What makes a nanobody better against a DUF3047 domain-containing protein

Target, DUF3047 domain-containing protein from Bdellovibrionales: MLQSETLMKNLSRLMFAAFIIPLQPTDWKILKYGSIPPNKVEFSEDHMKVSVNSSNNPIIFPLKEPVEYSGFEASFSVSGNPMPAVKEWDDDALVRIGFVAEGERTMNRALLWFSPSWIKELFHLAPKGSGIDKIYFFNLGRPNQTLGQKRIFPKTKDLVSEEIVALYKEGQKDYKISHSFQKPRKIAGLWLSMDGDVTKTKFDVIVKEIKLLEPMKAVEK
Starting binder, a nanobody: QVQLQESGGGLVQAGGSLRLSCTYSGQTSSIYAMGWFRQAPGKERETVATIKWGNGDTQYADAVKGRFTISRDNAKDTVYLEMNSLKPEDTAVYYCASLNISRGFYYYYNWGQGTQVTVSS

Folding the sequences together gives this model.
């Protein structure tokens, strides 16, 4: 009886192994995708509001030290008119929650000099002496997209991958996503992208919480 | 996909001039910028000059400023590198490159085969 309650309490303590991403303006970098109009990003004490108006941009949180994480949880709301006026939808996701994983991919100084600022910032997320693997996007898709659909981009040598992990449902405002990276990954930063530029849509996303989940304690050393 | 072909390399005496050409073809609508790079034996490849597609802005490495000029001829689908006052240290294989950016997050680099420039003392 007491042993059962203590065990449940200990299991709950294992679930406390999470990093809650701060939603403070000084922690985030708000960039542009070239000539694409950027979203309006506003910070409050406990949330980030992203106002989309035929717009899109990278919203980046650099992590100070890459530690392994097994997955994430995210809570956000969507309001306004995210449904495109045009029947034929692009495969643009509504909300992209991206994680830049540490890896071996680097770019020499000459190529970075040649590159726009958002590419430079991507590679600067990796700490000295390392690189990135790719950006893993986990998306809230529009209703015409397929749950579980994955997409990679061979021309970028697989720098970006996307997966639809939830679908927008008309009449539903609040969303909570919990998803696994399939294996523990060192996360160098978050990369949010709320897409309305191709679909010509106008909507708001309120990001309430994003947290990275630590893996269960490793048994071997 | 974009294809690149360099020409115009060769042997030249110090103080001389050469003009390199890079013709580009294929899916050129995604070109963000083009540039010339060089690699001398035993050294890493380095940027020489770049030109941005949208506004024509150019950049030059310090070692070539005032001597080299990058330009674009849209009618001939060609980017040039005019090299003047050549020095023995300019001896290298010169590569043309394009940076292509499509919608969303993906980008890629294309490289030409290279053209040898040799400057004798």
């Amino acid at each position: 009886m007491l042993q059962s309650e203590t065990l449940m309490k200990n299991l709950s303590r294992l679930m406390f192994a999470a990093f809650i991403i701060p939603l403070q303006p000084t922690d985030w970098k708000i960039l542009k995708y070239g000539s694409i109009p950027p979203n309006k990003v506003e910070f409050s004490e406990d949330h980030m509001k992203v106002s989309v108006n035929s717009s899109n941009n990278p919203i980046i949180f650099p992590l100070k030290e890459p530690v392994e994480y097994s997955g994430f949880e995210a809570s956000f709301s969507v309001s306004g008119n995210p449904m495109p006026a045009v029947k034929e939808w692009d495969d643009d996701a509504l909300v992209r929650i991206g994680f830049v994983a540490e890896g071996e991919r680097t770019m020499n100084r000459a190529l970075l000099w040649f590159s726009p600022s958002w590419i430079k910032e991507l590679f600067h997320l990796a700490p000295k002496g390392s690189g990135i693997d790719k950006i893993y996007f986990f998306n809230l898709g529009r209703p015409n997209q397929t749950l579980g659909q994955k997409r990679i981009f061979p021309k970028t040598k697989d720098l970006v991958s996307e997966e639809i992990v939830a679908l927008y449902k008309e009449g539903q405002k609040d969303y909570k996503i919990s998803h696994s990276f399939q294996k523990p990954r060192k996360i160098a930063g978050l990369w949010l992208s709320m897409d309305g530029d191709v679909t010509k849509t106008k909507f708001d996303v309120i990001v309430k919480e994003i947290k990275l989940l630590e893996p269960m304690k490793a048994v071997e050393k | 996909q974009v294809q690149l072909q360099e020409s115009g390399g060769g042997l030249v005496q110090a103080g001389g001039s050469l003009r390199l050409s890079c013709t580009y073809s294929g899916q050129t609508s995604s070109i963000y910028a083009m540039g010339w790079f060089r690699q001398a034996p035993g050294k890493e490849r380095e940027t020489v000059a770049t030109i941005k597609w949208g506004n024509g802005d150019t950049q030059y490495a310090d070692a070539v400023k005032g001597r080299f000029t990058i330009s674009r001829d849209n009618a001939k689908d060609t980017v040039y590198l005019e090299m003047n006052s050549l020095k023995p240290e300019d001896t290298a294989v010169y590569y043309c490159a394009s940076l292509n950016i499509s919608r969303g997050f993906y980008y890629y680099y294309n490289w030409g085969q290279g053209t040898q420039v040799t400057v004798s003392s």

Residues are numbered sequentially along each chain as shown, not by an antibody scheme. DUF stands for "domain of unknown function". Everything here is computed, not measured: the structures are models, and each verdict on binding comes from how a structure prediction model judges the interface.

Look first at the site. The target offers a helical stretch rich in nonpolar side chains, including Ala110, Leu111, Trp113, Phe114, Trp118 and Ile119. Beside it lie strands carrying Arg96, Phe137, Phe153, Val160 and Glu162, and loops carrying Tyr33, Asp90, Met107, Pro116, Lys155 and Leu159. The binder covers this mostly with its long CDR3. Tyr32 and Ala33 in CDR1, Thr50 and Gln59 in CDR2, and the framework residues Phe37, Thr47 and Trp111 add contacts around Pro116, Phe114, Trp113, Ala110 and Leu111. The starting design is the first running best.

Problem: Evaluate the effect of Phe105 to Tyr on the affinity of the binder for the target. Phe105, in CDR3, sits against the target's Tyr33, Arg96, Trp118, Phe137 and Val160.

Solution: No discernible effect on predicted affinity, so Phe105 stays. Tyr105 keeps all those contacts and adds hydrogen bonds to Arg96 and Glu162. Perhaps the new polar contacts only repay the cost of burying a hydroxyl.

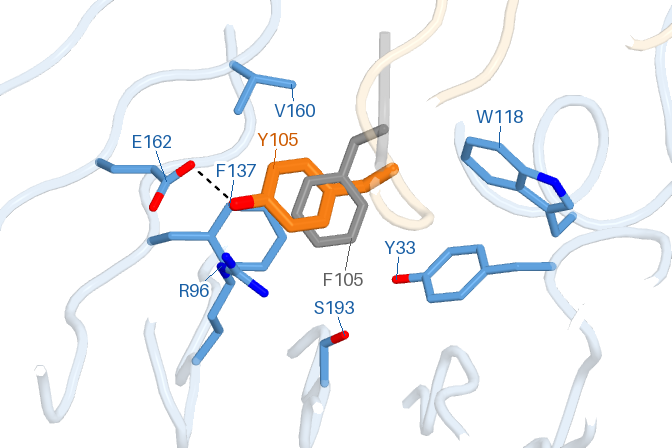
Phe105 to Tyr, old side chain gray and new one orange, with target residues Tyr33, Arg96, Trp118, Phe137, Val160 and Glu162 in blue. Dashes in these pictures mark polar contacts in a single prediction; a bond that most other predictions lack is treated as absent in the text.

Problem: Would the Tyr107 to Arg mutant outcompete the running best for the target? Tyr107, in CDR3, rests on the target's Met107, Trp118, Ile119 and Leu159.

Solution: No, it is predicted to lose, and by a wide margin, so Tyr107 stays. The model cannot place the mutant reliably, so no new contacts can be read from it. A likely reason is that a charged side chain is a poor match for such nonpolar surroundings.

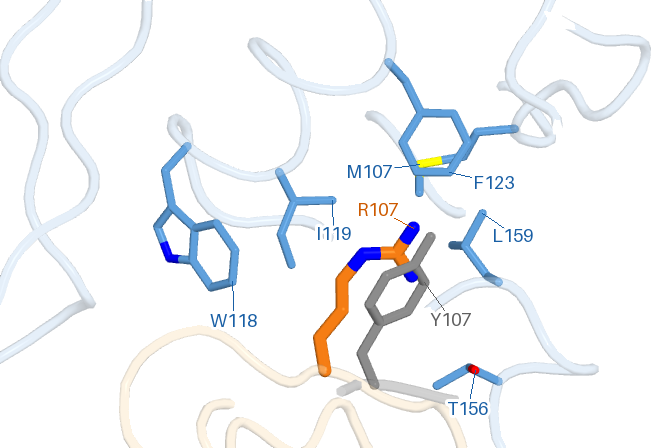
Tyr107 to Arg, shown with target residues Met107, Trp118, Ile119 and Leu159.

Problem: How would Arg103 to Leu change the interaction with the target? Arg103, in CDR3, forms salt bridges with the target's Asp90 and Asp92.

Solution: The prediction is that it wouldn't change it, and Arg103 stays. Leu103 finds no lasting contact on the target, and the binder's Tyr107 also lets go of the target's Met107. The salt bridges, it seems, add little to this particular interface.

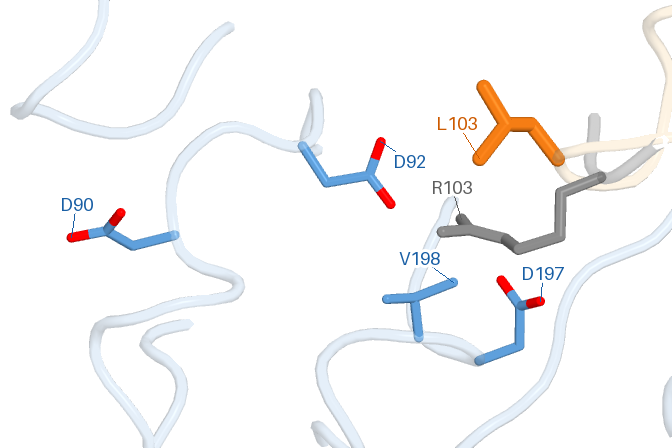
Arg103 to Leu, shown with target residues Asp90 and Asp92.

Problem: Evaluate the effect of Tyr32 to Val on the affinity of the binder for the target. Tyr32, in CDR1, lies against the target's Pro116.

Solution: No discernible effect on predicted affinity, and the running best keeps Tyr32. Val32 is too short to hold a steady contact, and Ile101 in CDR3 loses its own touch on Pro116. These contacts at the edge of the site appear to be worth little.

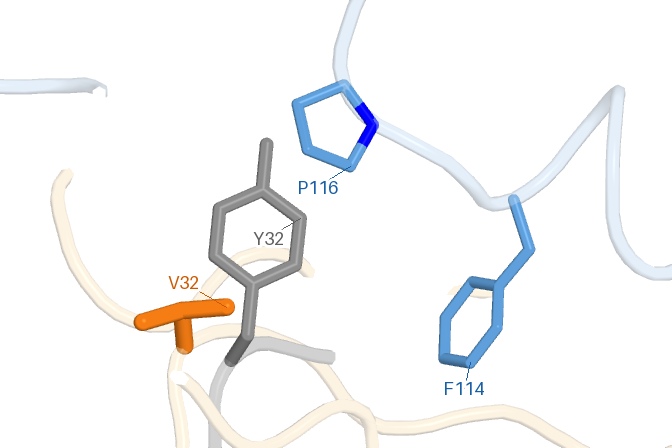
Tyr32 to Val, shown with target residues Phe114 and Pro116.

Problem: Return to position 107. Would the Tyr107 to Phe mutant outcompete the running best? The substitution removes a hydroxyl from the ring that touches the target's Met107, Trp118, Ile119 and Leu159.

Solution: Yes, it is predicted to win by a large margin, and Phe107 is carried forward. Phe107 keeps Trp118, Ile119 and Leu159, gives up Met107, and gains Leu122, Phe123 and Trp191. Phe105 reaches Trp191 as well. The likely reason is that a wholly nonpolar ring suits this greasy pocket better than one bearing a hydroxyl.

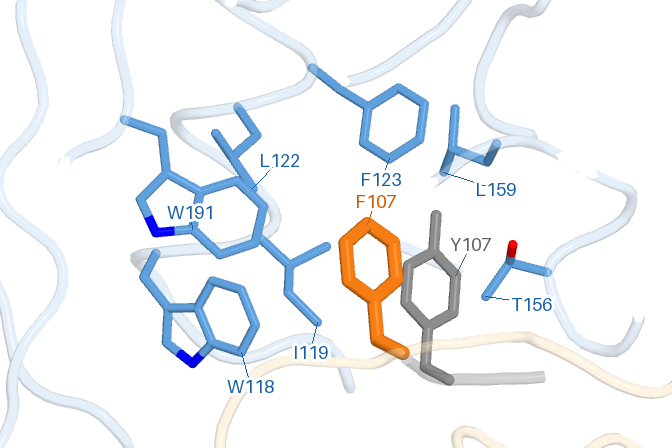
Tyr107 to Phe, shown with target residues Trp118, Ile119, Leu122, Phe123, Leu159 and Trp191.

Problem: How would Leu99 to Asn change the interaction with the target? In the running best, Leu99 of CDR3 nestles against the target's Phe114, Ser115 and Ile119.

Solution: It is predicted to weaken it greatly, so Leu99 stays. Asn99 hydrogen-bonds to the backbone of Phe114 and still touches that residue, but loses Ser115 and Ile119. One hydrogen bond probably cannot repay the nonpolar contact lost and the cost of burying a polar group.

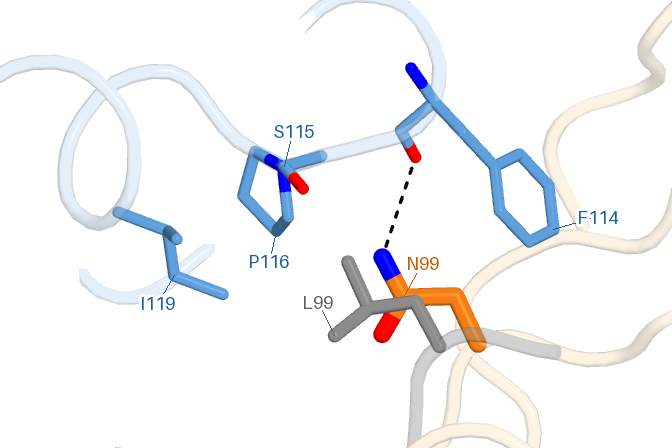
Leu99 to Asn, shown with target residues Phe114, Ser115, Pro116 and Ile119.

Problem: Evaluate the effect of Ser98 to Asp on the affinity of the binder for the target. Ser98, in CDR3, makes only marginal contact with the target's Phe114.

Solution: No discernible effect on predicted affinity, and Ser98 is retained. Asp98 grazes Phe114 just as lightly. With so little contact before or after, the position has little to gain or lose.

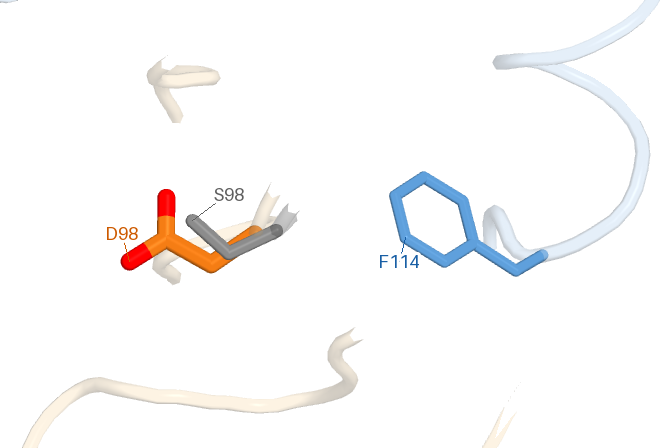
Ser98 to Asp, shown with target residue Phe114.

Problem: Would the Ala97 to Met mutant outcompete the running best for the target? Ala97, at the start of CDR3, has only slight contact with the target's Leu111 and Phe114.

Solution: Plausibly not; the prediction has them evenly matched, and Ala97 remains. Met97 makes fuller contact with Phe114, but the binder's Phe107 loses the target's Leu122. The gain in one place may simply offset the loss in the other.

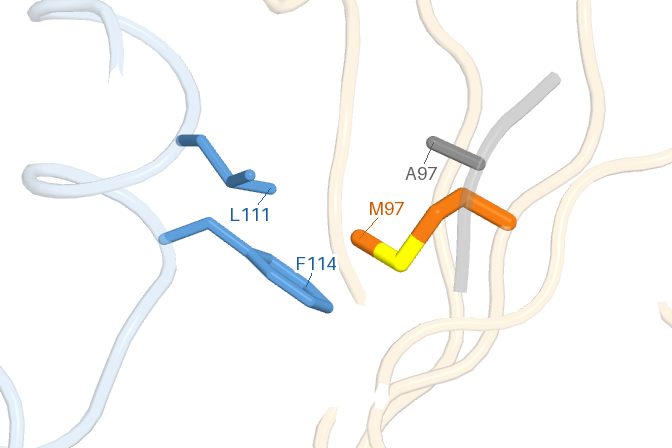
Ala97 to Met, shown with target residues Leu111 and Phe114.

Problem: How would Tyr106 to Lys change the interaction with the target? Tyr106, in CDR3, hydrogen-bonds to the target's Arg151 and Glu162 and lies against Phe153, Val160 and Glu162.

Solution: It is predicted to weaken it, so Tyr106 stays. Lys106 pairs with Asp91 and keeps Phe153, but loses Val160 and the hydrogen bonds, and its positive charge sits near that of Arg151. That repulsion, together with the lost contact, probably outweighs the new salt bridge.

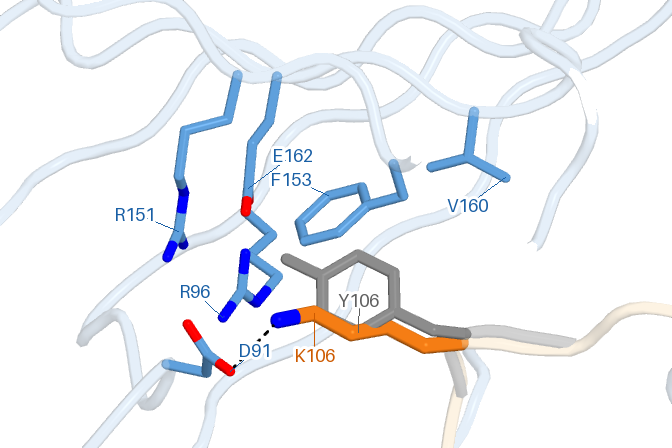
Tyr106 to Lys, shown with target residues Asp91, Arg151, Phe153, Val160 and Glu162.

Problem: Evaluate the effect of Tyr108 to Phe on the affinity of the binder for the target. Tyr108, in CDR3, lies along the target's Lys155 and Thr156.

Solution: No discernible effect on predicted affinity, and Tyr108 stays. Phe108 still covers Lys155 but no longer touches Thr156. The ring is common to both side chains, and the hydroxyl seems to matter little here.

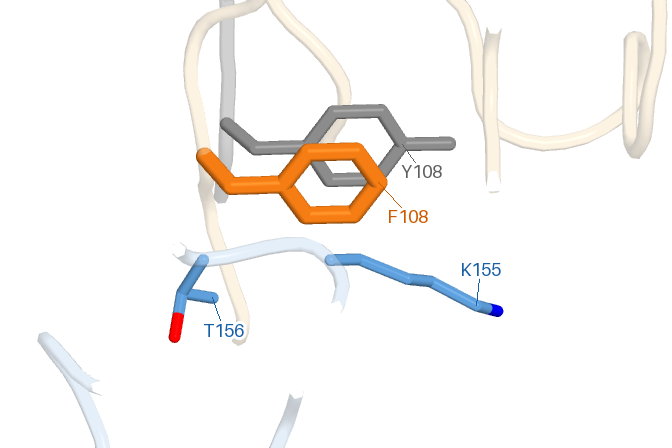
Tyr108 to Phe, shown with target residues Lys155 and Thr156.

Problem: Back to CDR1. Would the Tyr32 to Arg mutant outcompete the running best? Tyr32 still rests on the target's Pro116.

Solution: No, it is predicted to lose, and Tyr32 stays. Arg32 has no stable contact. Nearby, Leu99 picks up Pro116 but drops Ser115 and Ile119, while Ile101 drops Trp118. Val32 also lacked a contact, yet cost nothing in the starting design, so the lost contact alone is a weak explanation. A charge beside this mostly nonpolar surface is the likelier one.

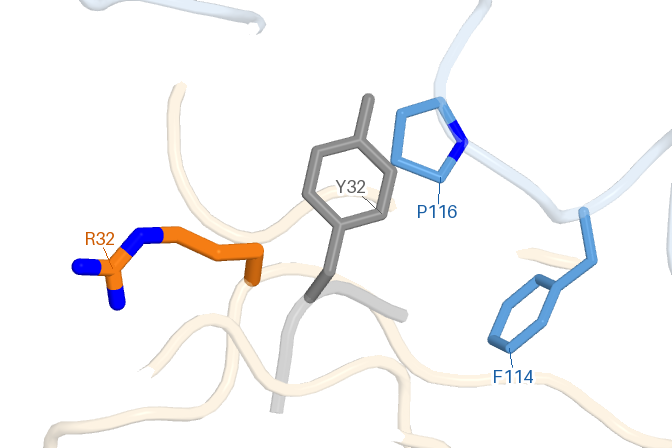
Tyr32 to Arg, shown with target residues Phe114 and Pro116.

Problem: How would Tyr106 to Leu change the interaction with the target? Tyr106 has its hydrogen bonds to Arg151 and Glu162, and its contacts with Phe153, Val160 and Glu162.

Solution: It is predicted to strengthen it, and Leu106 joins Phe107 in the running best. Leu106 gives up the hydrogen bonds and settles on Phe153, Thr156 and Val160, while the binder's Arg103 gains a salt bridge with Glu162. Perhaps a compact nonpolar side chain suits this patch and leaves Glu162 free for Arg103.

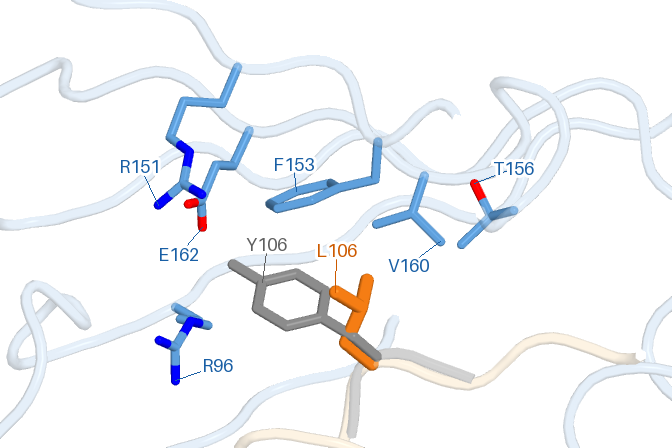
Tyr106 to Leu, shown with target residues Arg151, Phe153, Thr156, Val160 and Glu162.

Problem: The surroundings have changed, so ask again: evaluate the effect of Phe105 to Tyr on the affinity of the binder. Phe105 now touches the target's Tyr33, Arg96, Phe137 and Trp191.

Solution: Again, no discernible effect on predicted affinity, and Phe105 stays. Tyr105 keeps those contacts and adds hydrogen bonds to Arg96 and Glu162, but Arg103 loses its salt bridge with Glu162 and Leu106 loses Thr156. Gains and losses plausibly cancel.

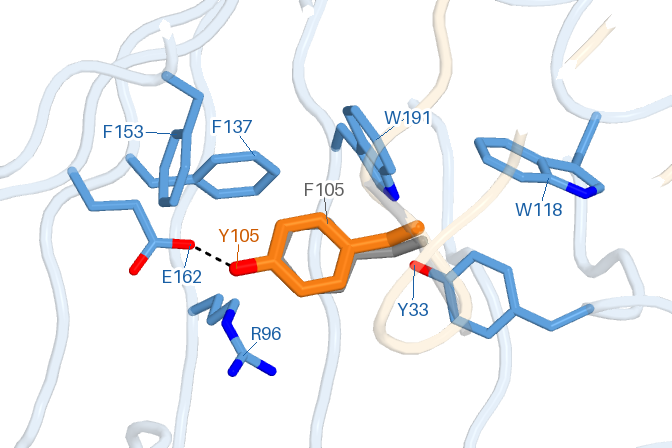
Phe105 to Tyr in the presence of Leu106 and Phe107, shown with target residues Tyr33, Arg96, Phe137, Glu162 and Trp191.

Problem: Would the Leu106 to Phe mutant outcompete the running best for the target? Leu106 fits against the target's Phe153, Thr156 and Val160.

Solution: No, it is predicted to lose, so Leu106 stays. Phe106 keeps only Phe153, and Arg103 loses its salt bridge with Glu162. Both side chains are nonpolar, so size is the likely difference: the bulkier ring seems to fit less well.

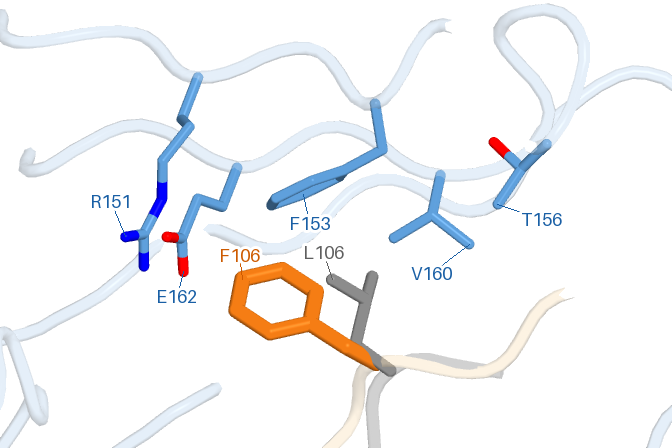
Leu106 to Phe, shown with target residues Phe153, Thr156, Val160 and Glu162.

Problem: How would Trp53 to Phe change the interaction with the target? Trp53, in CDR2, has no steady contact with the target.

Solution: It is predicted to leave it unchanged, and Trp53 stays. Phe53 makes no steady contact either, which is probably the whole explanation.

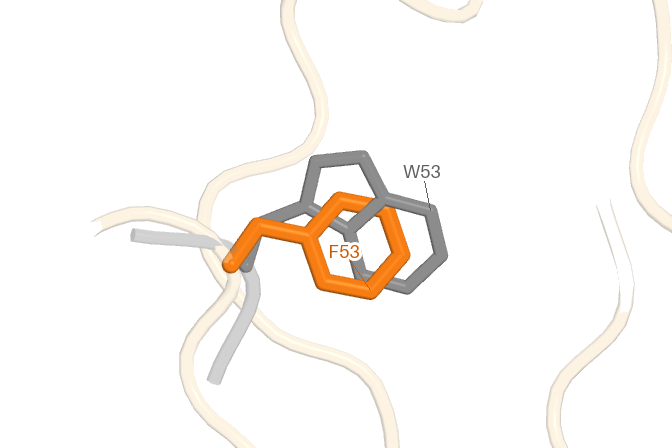
Trp53 to Phe, with no target residue close enough to be drawn.

Problem: Evaluate the effect of Tyr109 to Phe on the affinity of the binder for the target. Tyr109, in CDR3, touches the target's Met107, Leu111 and Phe114 and hydrogen-bonds to Ser115.

Solution: No discernible effect on predicted affinity, and Tyr109 stays. Phe109 keeps the nonpolar contacts and loses only the hydrogen bond, which therefore seems to contribute little.

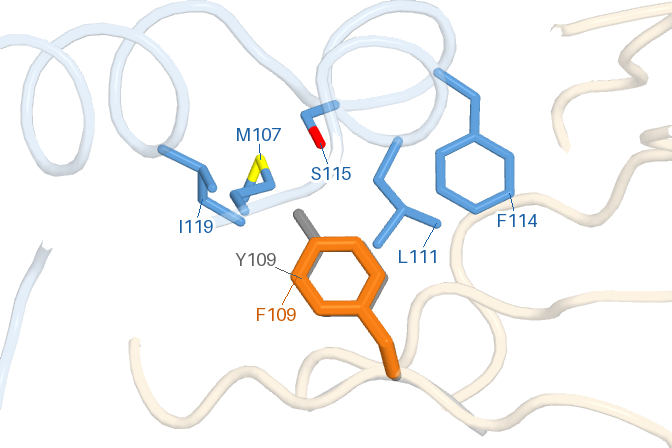
Tyr109 to Phe, shown with target residues Met107, Leu111, Phe114 and Ser115.

The overall best is therefore the starting design with Tyr107 to Phe and Tyr106 to Leu, predicted to bind far better than the start.

Final binder: QVQLQESGGGLVQAGGSLRLSCTYSGQTSSIYAMGWFRQAPGKERETVATIKWGNGDTQYADAVKGRFTISRDNAKDTVYLEMNSLKPEDTAVYYCASLNISRGFLFYYNWGQGTQVTVSS

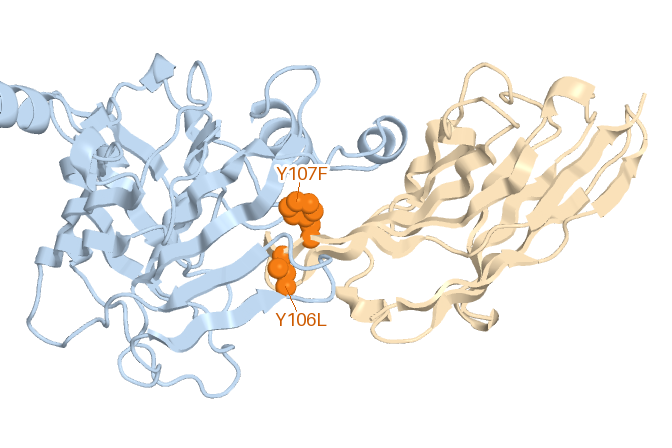
The whole final complex, target in pale blue and binder in pale orange, with the changed side chains at 106 and 107 as orange spheres.

What, then, does this target want from a binder? The predictions favor a nonpolar CDR3 core. Position 107 carries the most: they favor Phe in the pocket lined by Trp118, Ile119, Leu122, Phe123, Leu159 and Trp191, with Tyr well behind and Arg far worse. Position 106 favors Leu against Phe153, Thr156 and Val160; Tyr, Phe and Lys all do less well. Position 99 favors Leu over Asn against Phe114, Ser115 and Ile119.

Elsewhere there is more freedom. Position 105 accepts Phe or Tyr, as do 108 and 109, so an aromatic ring serves at each, though nothing smaller was tried. Position 32 tolerates Tyr or Val but not Arg. Arg103 could be replaced by Leu without predicted loss in the starting design; whether that still holds once it pairs with Glu162 is untested. Positions 53, 97 and 98 show little effect in the single substitution tried at each.

What to avoid, on these predictions, is charge at 32, 106 or 107, a polar side chain in place of Leu99, and the assumption that an added hydrogen bond or salt bridge will pay for lost nonpolar fit.